# Changing an antibody Fv against a streptococcal DHHA1 domain-containing protein

The target, a DHHA1 domain-containing protein from Streptococcus (possibly a single domain of it): AMSGIDATFVVSKNTQGYVSISARSRSKINVQRIMENMGGGGHFNLSAAQIKDLTVAEVTRKLNQEIIDEVIKKEEVIVE

The starting antibody Fv: VH: QVQLKQSDAELVKPGASVKISCKASGYTFTRHPMHWVKQKPEQGLDWIGYINAGFGVTKYNEKFKDKVTLTADKSSSTASMHLNSLTSEDSAVYFCKRSDDDFYYWGQGTTLTVSS VL: DILMTQSHKFMSTSVGDRVSITCKASQDISYLLAWYQQKPGRSPKVLIYSADNRYTGVPDRFTGSGSGTDFTLTISNVQSEDLTDYFCQQDYSTPRTFGVGTKLELK

The two are predicted to dock like this:
Amino acid sequence: AMSGIDATFVVSKNTQGYVSISARSRSKINVQRIMENMGGGGHFNLSAAQIKDLTVAEVTRKLNQEIIDEVIKKEEVIVE
Amino acid sequence: QVQLKQSDAELVKPGASVKISCKASGYTFTRHPMHWVKQKPEQGLDWIGYINAGFGVTKYNEKFKDKVTLTADKSSSTASMHLNSLTSEDSAVYFCKRSDDDFYYWGQGTTLTVSS
Amino acid sequence: DILMTQSHKFMSTSVGDRVSITCKASQDISYLLAWYQQKPGRSPKVLIYSADNRYTGVPDRFTGSGSGTDFTLTISNVQSEDLTDYFCQQDYSTPRTFGVGTKLELK
């Protein structure tokens, strides 16, 4: 788990066969920007995306990259 | 170096359609949404929407969803904005932009003049 | 939509002065505000992001402050090249919205 980061991402396959991401932040992590990079959006602290034609594993890998990039930019990165 | 190069100014008649393009270089086009902004004197700036070429997704400001269609060509790293049924209210400078945290890159702008 | 209000369309100043430009959001946007400078015929240039972070290459005389609903761009030691337009943008929610701008003019 990332210390000093208070953002939660839930990745699951929905009943329509899409991979859904729900994102919530209680910190300076901008989940709106992360979700826009994943083809979704919403608000700074509550955002979502729906992704076609990728597996949960593929979506998780892309999401992890976007989280890392956003967290490093905010200078709140503590990687353990 | 990131560059966003927009197509040339357009002078068009009311009722016509137009395409404004934005060619991206210096970054992975499919990893970052391309946003579009309209600027009119006295009215400021309006966010039009974005296209995420990597996931094939568009989002529109409700104000523009019947006026604007956003497309992207991954092979040429080019985003395009299509405006239909032009009126004098569409006369403006249009910008493409990439706005991740520390990456506030704007195209040079494309002036659209709709004149009868 | 979140309305961004810049109460002064025009502000007069002199080279060497300190001036503050304000921006008010119609709801709490936390710190998610950017300030832009725009010279005539040019595209906007970001000065400040996340309310108080100076973008790379922006002179120290530009300082952002505020959070919630009230935000300020302060220019210390105004230079002649600073006499141009400034506007804010909220990055809190979709649709992103902008202030209409404040033009800084020579007194």

The site includes helical target residues Gln32, Arg33, Glu36 and Asn37, followed by a glycine-rich loop leading to Phe44. Another helical stretch presents Lys62 and the acidic Glu66, Asp69 and Glu70, then gives way to a charged tail beginning at Lys73.

Antibody residues are marked VH or VL and numbered sequentially along each chain; unmarked residues belong to the target. Structures and binding outcomes alike are predictions from a modeled interface, not measurements. Each mutant is compared with the parent sequence, the best design so far.

## VH Asn52 to Arg; VL Asp91 to Ala, Ser93 to Arg and Arg96 to Ala

Together, these changes are predicted to be damaging. In the parent, VH Asn52 hydrogen-bonds to the backbone of Glu36 and Asn37, VL Ser93 rests against His43, and VL Asp91 and VL Arg96 form salt bridges with Arg33 and Glu36, respectively. Alanine cannot maintain either bridge, but the mutant has no reliable modeled placement, and no single change can be blamed.

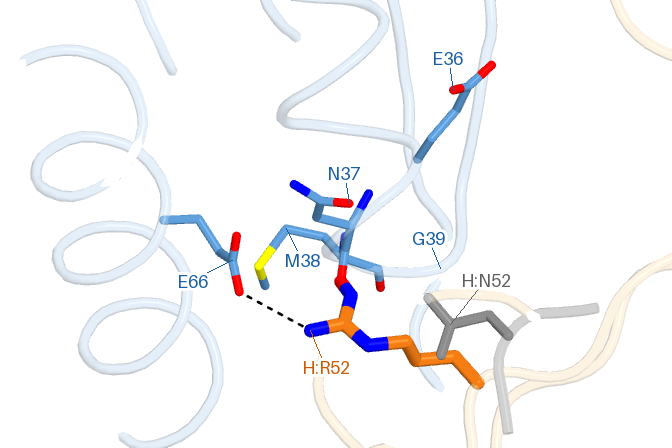
VH Asn52 to Arg near Glu36, Asn37 and Gly39, with the old side chain gray, the new one orange and target residues blue. Here and below, any dashes link polar atoms that lie close in one sampled model; the text goes by what most predictions agree on, which may be fewer bonds.

## VH Ser99 to Asp and Asp100 to Trp

This pair is predicted to be tolerated, with no clear gain, so the parent sequence stays. VH Asp99 forms a salt bridge with Arg33, and VH Trp100 lies against Asp69, Lys74 and Glu75. However, VH Asp101 loses its bridges to Arg33 and Lys74, so gains and losses may cancel.

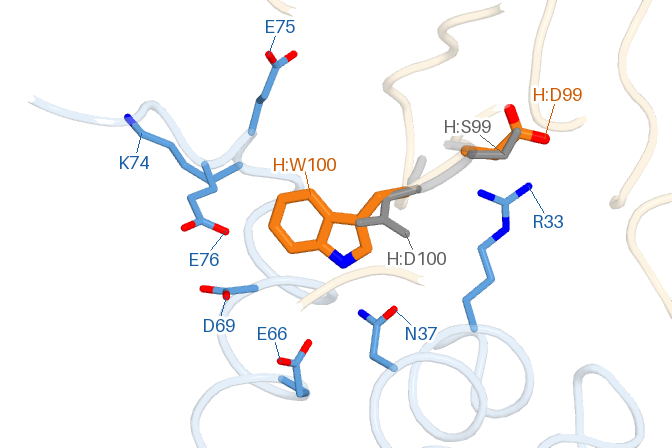
VH Ser99 to Asp and Asp100 to Trp, with Arg33, Asp69, Lys74 and Glu75.

## VL Arg96 to Ile

Changing VL Arg96 to Ile is predicted to be damaging. A hydrocarbon side chain cannot reproduce arginine's salt bridge to Glu36, which may be why the mutant cannot be placed confidently on the target.

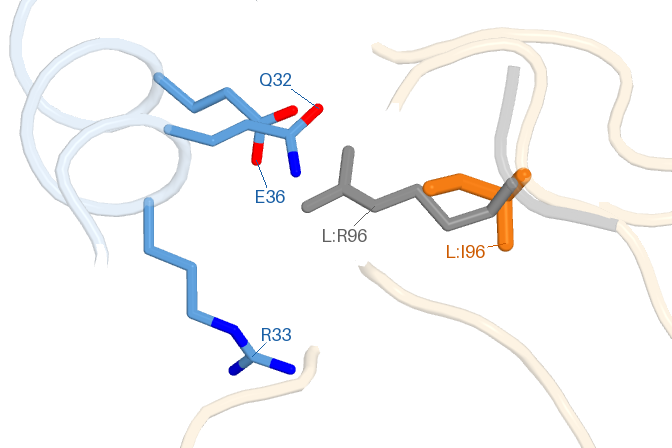
VL Arg96 to Ile, overlaid on the parent's pose beside Gln32, Arg33 and Glu36.

## VL Arg96 to Asn

Asparagine at this position is also predicted to be damaging, and its binding geometry is uncertain. It can form hydrogen bonds but is short and neutral, suggesting that polarity alone does not satisfy Glu36.

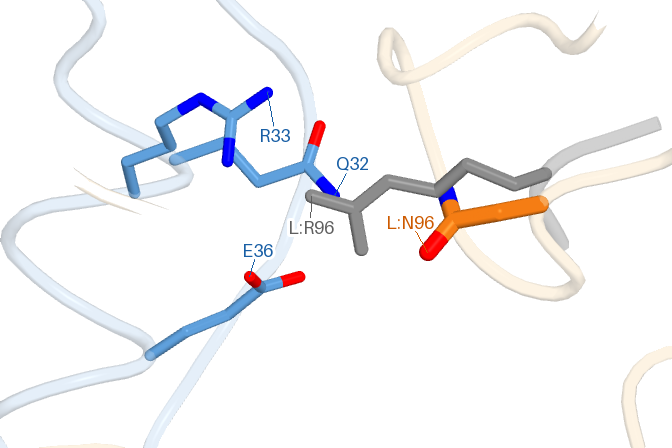
VL Arg96 to Asn, with Gln32, Arg33 and Glu36.

## VL Arg96 to Pro

The proline mutant is predicted to be damaging and yields no dependable complex. Proline restricts the backbone, but the simplest inference covering isoleucine, asparagine and proline is that Glu36 needs a long, positive partner.

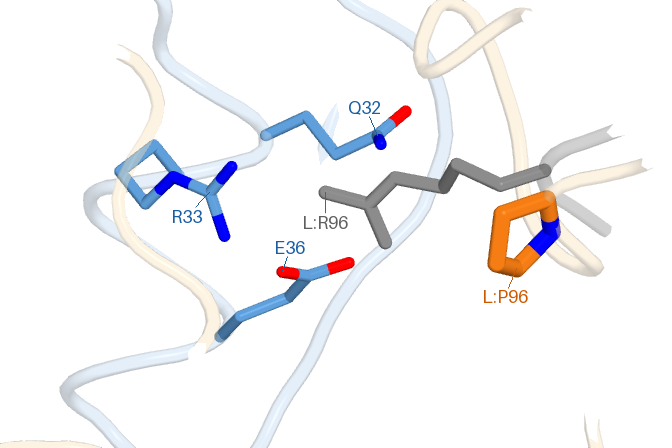
VL Arg96 to Pro, beside Gln32, Arg33 and Glu36.

## VH Asp101 to Tyr

VH Asp101 to Tyr is predicted to be advantageous, and this mutant becomes the parent sequence. The aspartate, in CDR-H3, bridges to Arg33 and Lys74 but sits close to the similarly charged Glu70. Tyrosine instead packs along Asp69, Glu70 and Lys73 and hydrogen-bonds to Glu66. Elsewhere, VH Thr28 and VH Arg31 engage Glu76 and VH Asp100 bonds to Asn37, while VL Asp91 loses its bridge to Arg33. Less repulsion and broader packing plausibly outweigh the lost salt bridges.

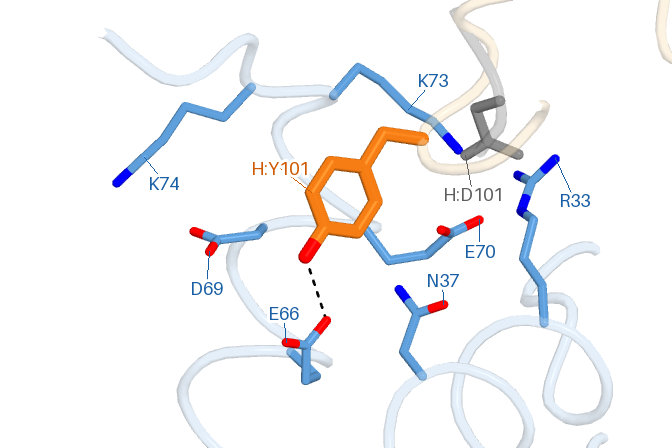
VH Asp101 to Tyr among Arg33, Glu66, Asp69, Glu70 and Lys73.

## VH Gly26 to Leu and Tyr27 to Arg

These CDR-H1 changes are predicted to be damaging. Both positions only graze the target's tail, before and after, so the cost may be indirect. Despite some new contacts nearby, VH Arg31 loses its bridge to Glu76, and VH Pro33 and VH Asn52 lose contacts with Asn37.

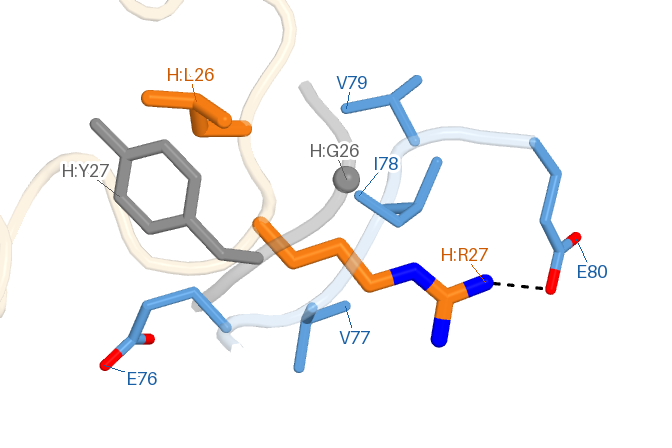
VH Gly26 to Leu and Tyr27 to Arg, beside target residues Glu76 through Glu80.

## VH Ser99 to Asp, Tyr101 to Phe and Tyr105 to Leu; VL Arg96 to Ser

This combination is predicted to be severely damaging. It removes the groups through which VH Tyr101 bonds to Glu66, VH Tyr105 bonds to Glu75 and VL Arg96 pairs with Glu36. No trustworthy pose emerges. Losing the arginine probably contributes, given the single mutants, but its share is unknown.

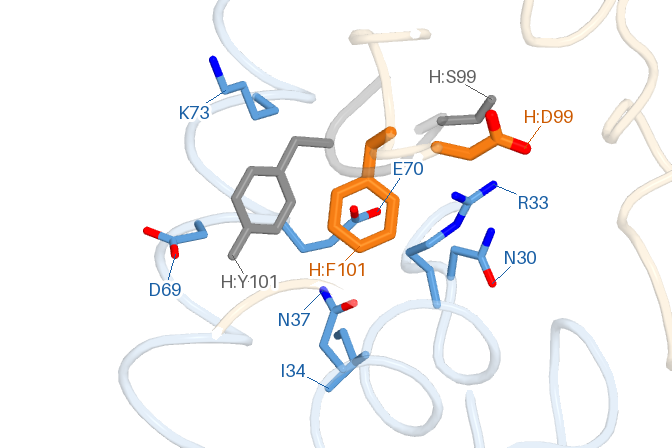
VH Tyr101 to Phe and Ser99 to Asp, with Arg33, Asp69, Glu70 and Lys73.

## VH Arg31 to Gln

On its own, VH Arg31 to Gln is predicted to be damaging. Arginine lies against Gln65 and forms salt bridges with Glu66, Asp69 and Glu76, whereas glutamine merely brushes Asn37. This acidic cluster appears to favor a positive charge over a neutral amide.

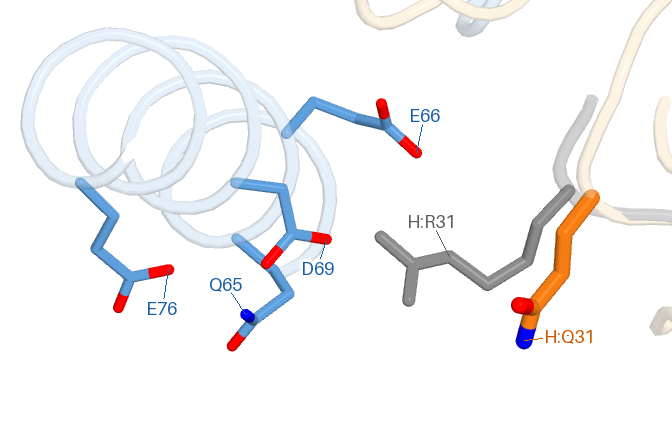
VH Arg31 to Gln, with Gln65, Glu66, Asp69 and Glu76.

## VH Tyr27 to Trp, Arg31 to Asn and Phe103 to Leu; VL Leu32 to Ile

The combined changes are predicted to be damaging. The charge of VH Arg31 disappears again, while VH Phe103, which covers Lys73 through Glu75, and VL Leu32, which meets Phe44, change shape. The model is too uncertain to show what replaces these contacts.

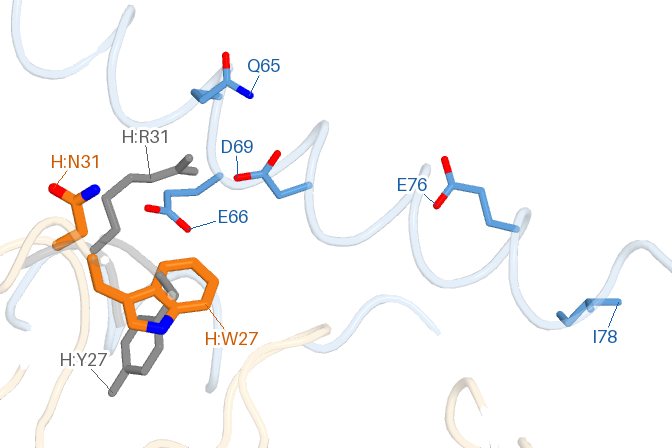
VH Arg31 to Asn and Tyr27 to Trp, near Glu66, Asp69, Glu76 and Ile78.

## VH Tyr101 to Met

Methionine in place of VH Tyr101 is predicted to be damaging. It keeps the packing against Asp69, Glu70 and Lys73 and adds a backbone hydrogen bond to Arg33, but loses the bond to Glu66. The links from VH Thr28 and VH Arg31 to Glu76 also go. Packing alone seems insufficient to replace tyrosine in this parent.

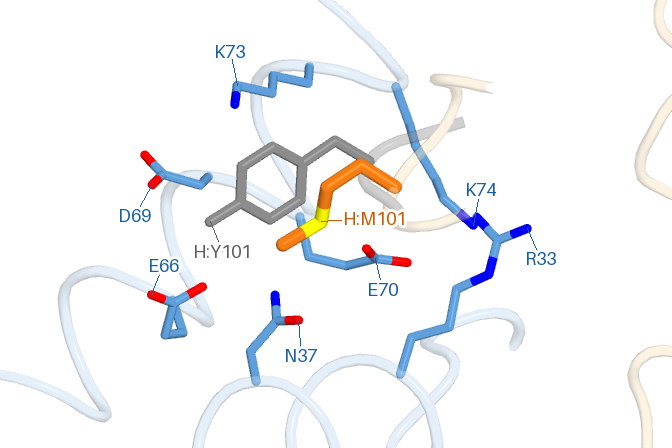
VH Tyr101 to Met among Arg33, Glu66, Asp69, Glu70 and Lys73.

## VH Tyr101 to Ser

Serine here is likewise predicted to be damaging. It hydrogen-bonds to Glu70 but gives up tyrosine's packing and its reach to Glu66. Read alongside methionine, this suggests that tyrosine helps by combining bulk with a distant hydroxyl.

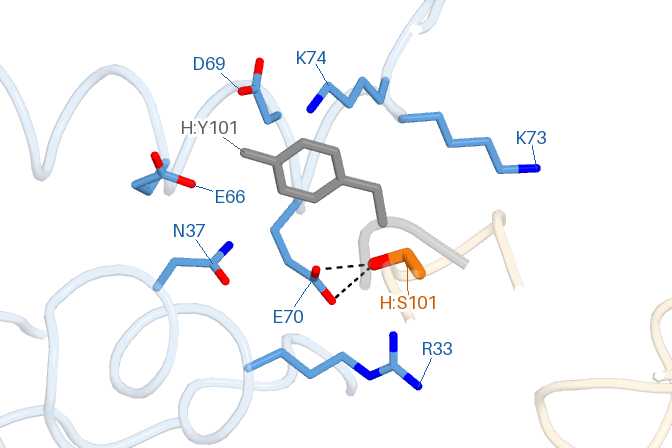
VH Tyr101 to Ser, with Glu66, Asp69, Glu70 and Lys73.

## VH Pro33 to Ile and Phe103 to Lys

This pair is predicted to be advantageous, and both changes enter the parent sequence. VH Ile33 keeps proline's contact with Glu36 and hydrogen-bonds to Asn37 through its backbone, which now has the amide hydrogen that proline lacks. VH Lys103 trades phenylalanine's broader packing for a bond to the Lys73 backbone while staying against Glu75, a suitable neighbor for a positive charge. VL Asp91 regains its bridge to Arg33 as VH Asp102 loses one. Neither change can be credited alone.

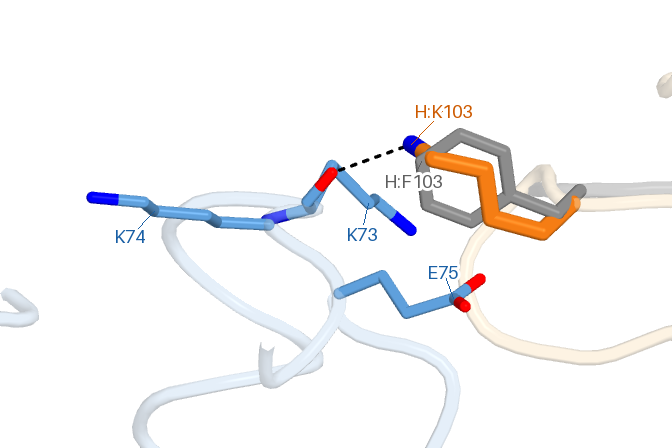
VH Phe103 to Lys beside Lys73, Lys74 and Glu75.

## VH Tyr27 to Phe, Thr28 to Ser and Arg31 to Leu; VL Ser30 to Gly

These changes are predicted to be strongly damaging. In the parent, VH Tyr27 and VH Thr28 only skim the tail, and VL Ser30 touches Phe44. Replacing VH Arg31 with a hydrophobic residue at the acidic cluster is a likely cause, though there is no reliable pose to check.

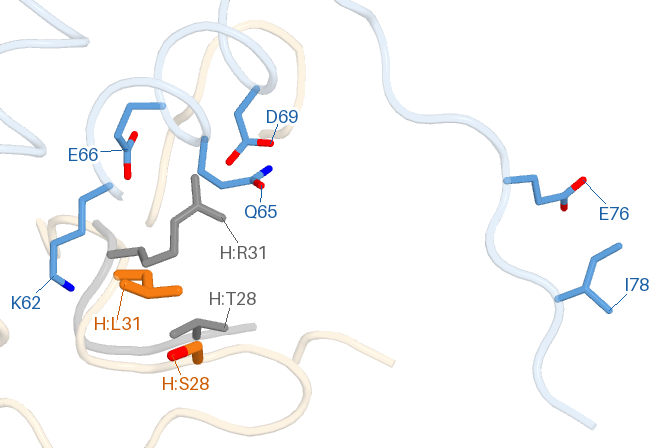
VH Arg31 to Leu and Thr28 to Ser, with Glu66, Asp69, Glu76 and Ile78.

## VH Thr28 to Val and Asn52 to Val

The double valine mutant is predicted to be severely damaging. VH Thr28 has little contact to lose, but VH Asn52 bonds to the backbone of Glu36 and Asn37, which a valine side chain cannot do. That explanation is tentative, since the changes come together and the mutant's placement is unresolved.

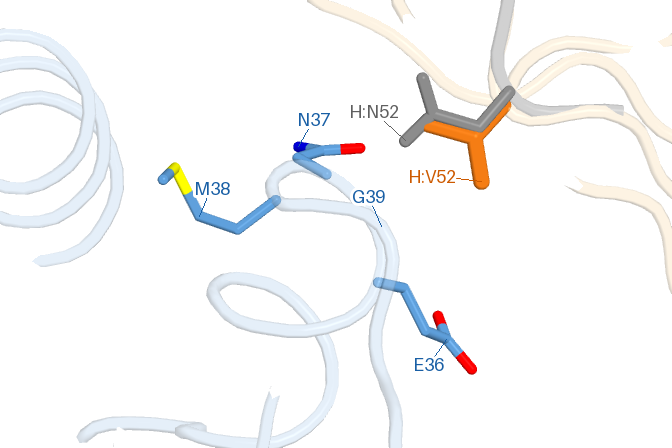
VH Asn52 to Val, overlaid on the parent's pose beside Glu36 through Gly39.

## VH Asp100 to Tyr and Asp102 to Ser

Replacing both aspartates is predicted to be strongly damaging. VH Tyr100 exchanges a hydrogen bond to Asn37 for packing against Asp69, and VH Ser102 cannot keep the salt bridge to Lys73. VH Lys103 also loses its bond to Lys73, and VH Tyr105 releases Glu75, suggesting a looser hold on the tail.

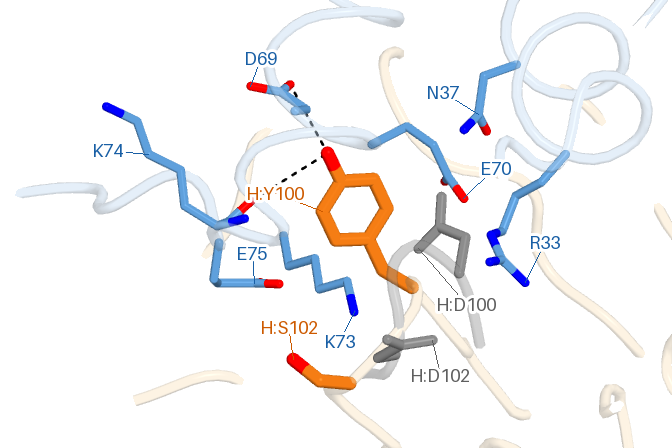
VH Asp100 to Tyr and Asp102 to Ser, with Asn37, Asp69, Lys73 and Glu75.

## VH Gly54 to Trp and Asp100 to Tyr; VL Ser30 to Leu and Pro95 to Leu

This set is predicted to be advantageous and is carried forward whole. VH Tyr100 gives up aspartate's bond to Asn37, bonds to the backbone of Asp69 and Lys74, and lies along Lys73 through Glu75. VH Trp54 reaches Lys62, where glycine has no steady contact. VL Leu30 keeps the contact with Phe44, and VL Leu95, like proline, has no consistent target partner. Meanwhile, VH Tyr101 loses its contacts with Glu66 and Asp69.

VH Tyr100 thus sits differently than in the previous mutant, perhaps because VH Asp102 remains, although the accompanying changes prevent a firm attribution.

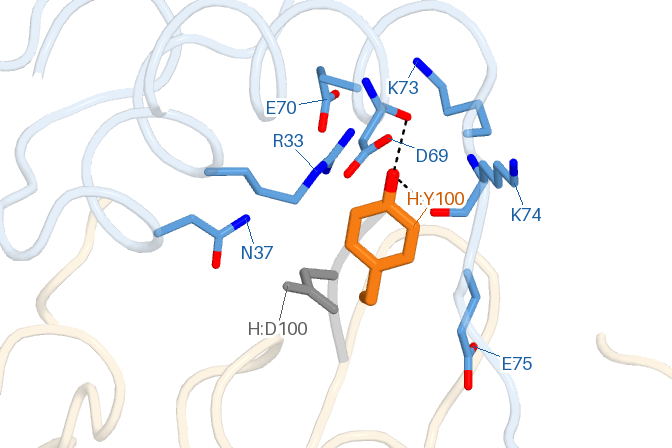
VH Asp100 to Tyr among Asn37, Asp69, Lys73, Lys74 and Glu75.

## What this target wants from a binder

The best design overall: VH: QVQLKQSDAELVKPGASVKISCKASGYTFTRHIMHWVKQKPEQGLDWIGYINAWFGVTKYNEKFKDKVTLTADKSSSTASMHLNSLTSEDSAVYFCKRSYYDKYYWGQGTTLTVSS VL: DILMTQSHKFMSTSVGDRVSITCKASQDILYLLAWYQQKPGRSPKVLIYSADNRYTGVPDRFTGSGSGTDFTLTISNVQSEDLTDYFCQQDYSTLRTFGVGTKLELK

It carries VH Ile33, Trp54, Tyr100, Tyr101 and Lys103, with VL Leu30 and Leu95. It is predicted to be far better than the start, with moderate confidence in its modeled interface.

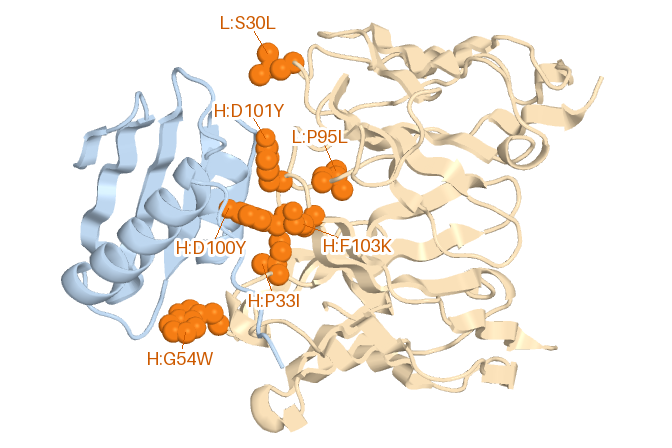
The final complex, with the target pale blue, the binder pale orange and side chains that differ from the start as orange spheres.

The predictions favor long, positive side chains facing the target's acids: VL Arg96 at Glu36, and VH Arg31 at Glu66, Asp69 and Glu76. At VH position 101, they prefer tyrosine to aspartate, methionine or serine.

Less direct support, from combined changes and modeled contacts, points to a hydrogen-bonding side chain at VH position 52, and to VH Tyr100 and VH Lys103 along the tail. Hydrophobic and aromatic residues complete the interface, with VH Phe55 against Met38, Ile51 and Leu54, VH Trp54 against Lys62, and VL Leu30, Leu32 and Tyr92 around Phe44.

The predictions argue against neutralizing either key arginine or placing an acid beside Glu70 and, more tentatively, against removing VH Asn52 or VH Asp102.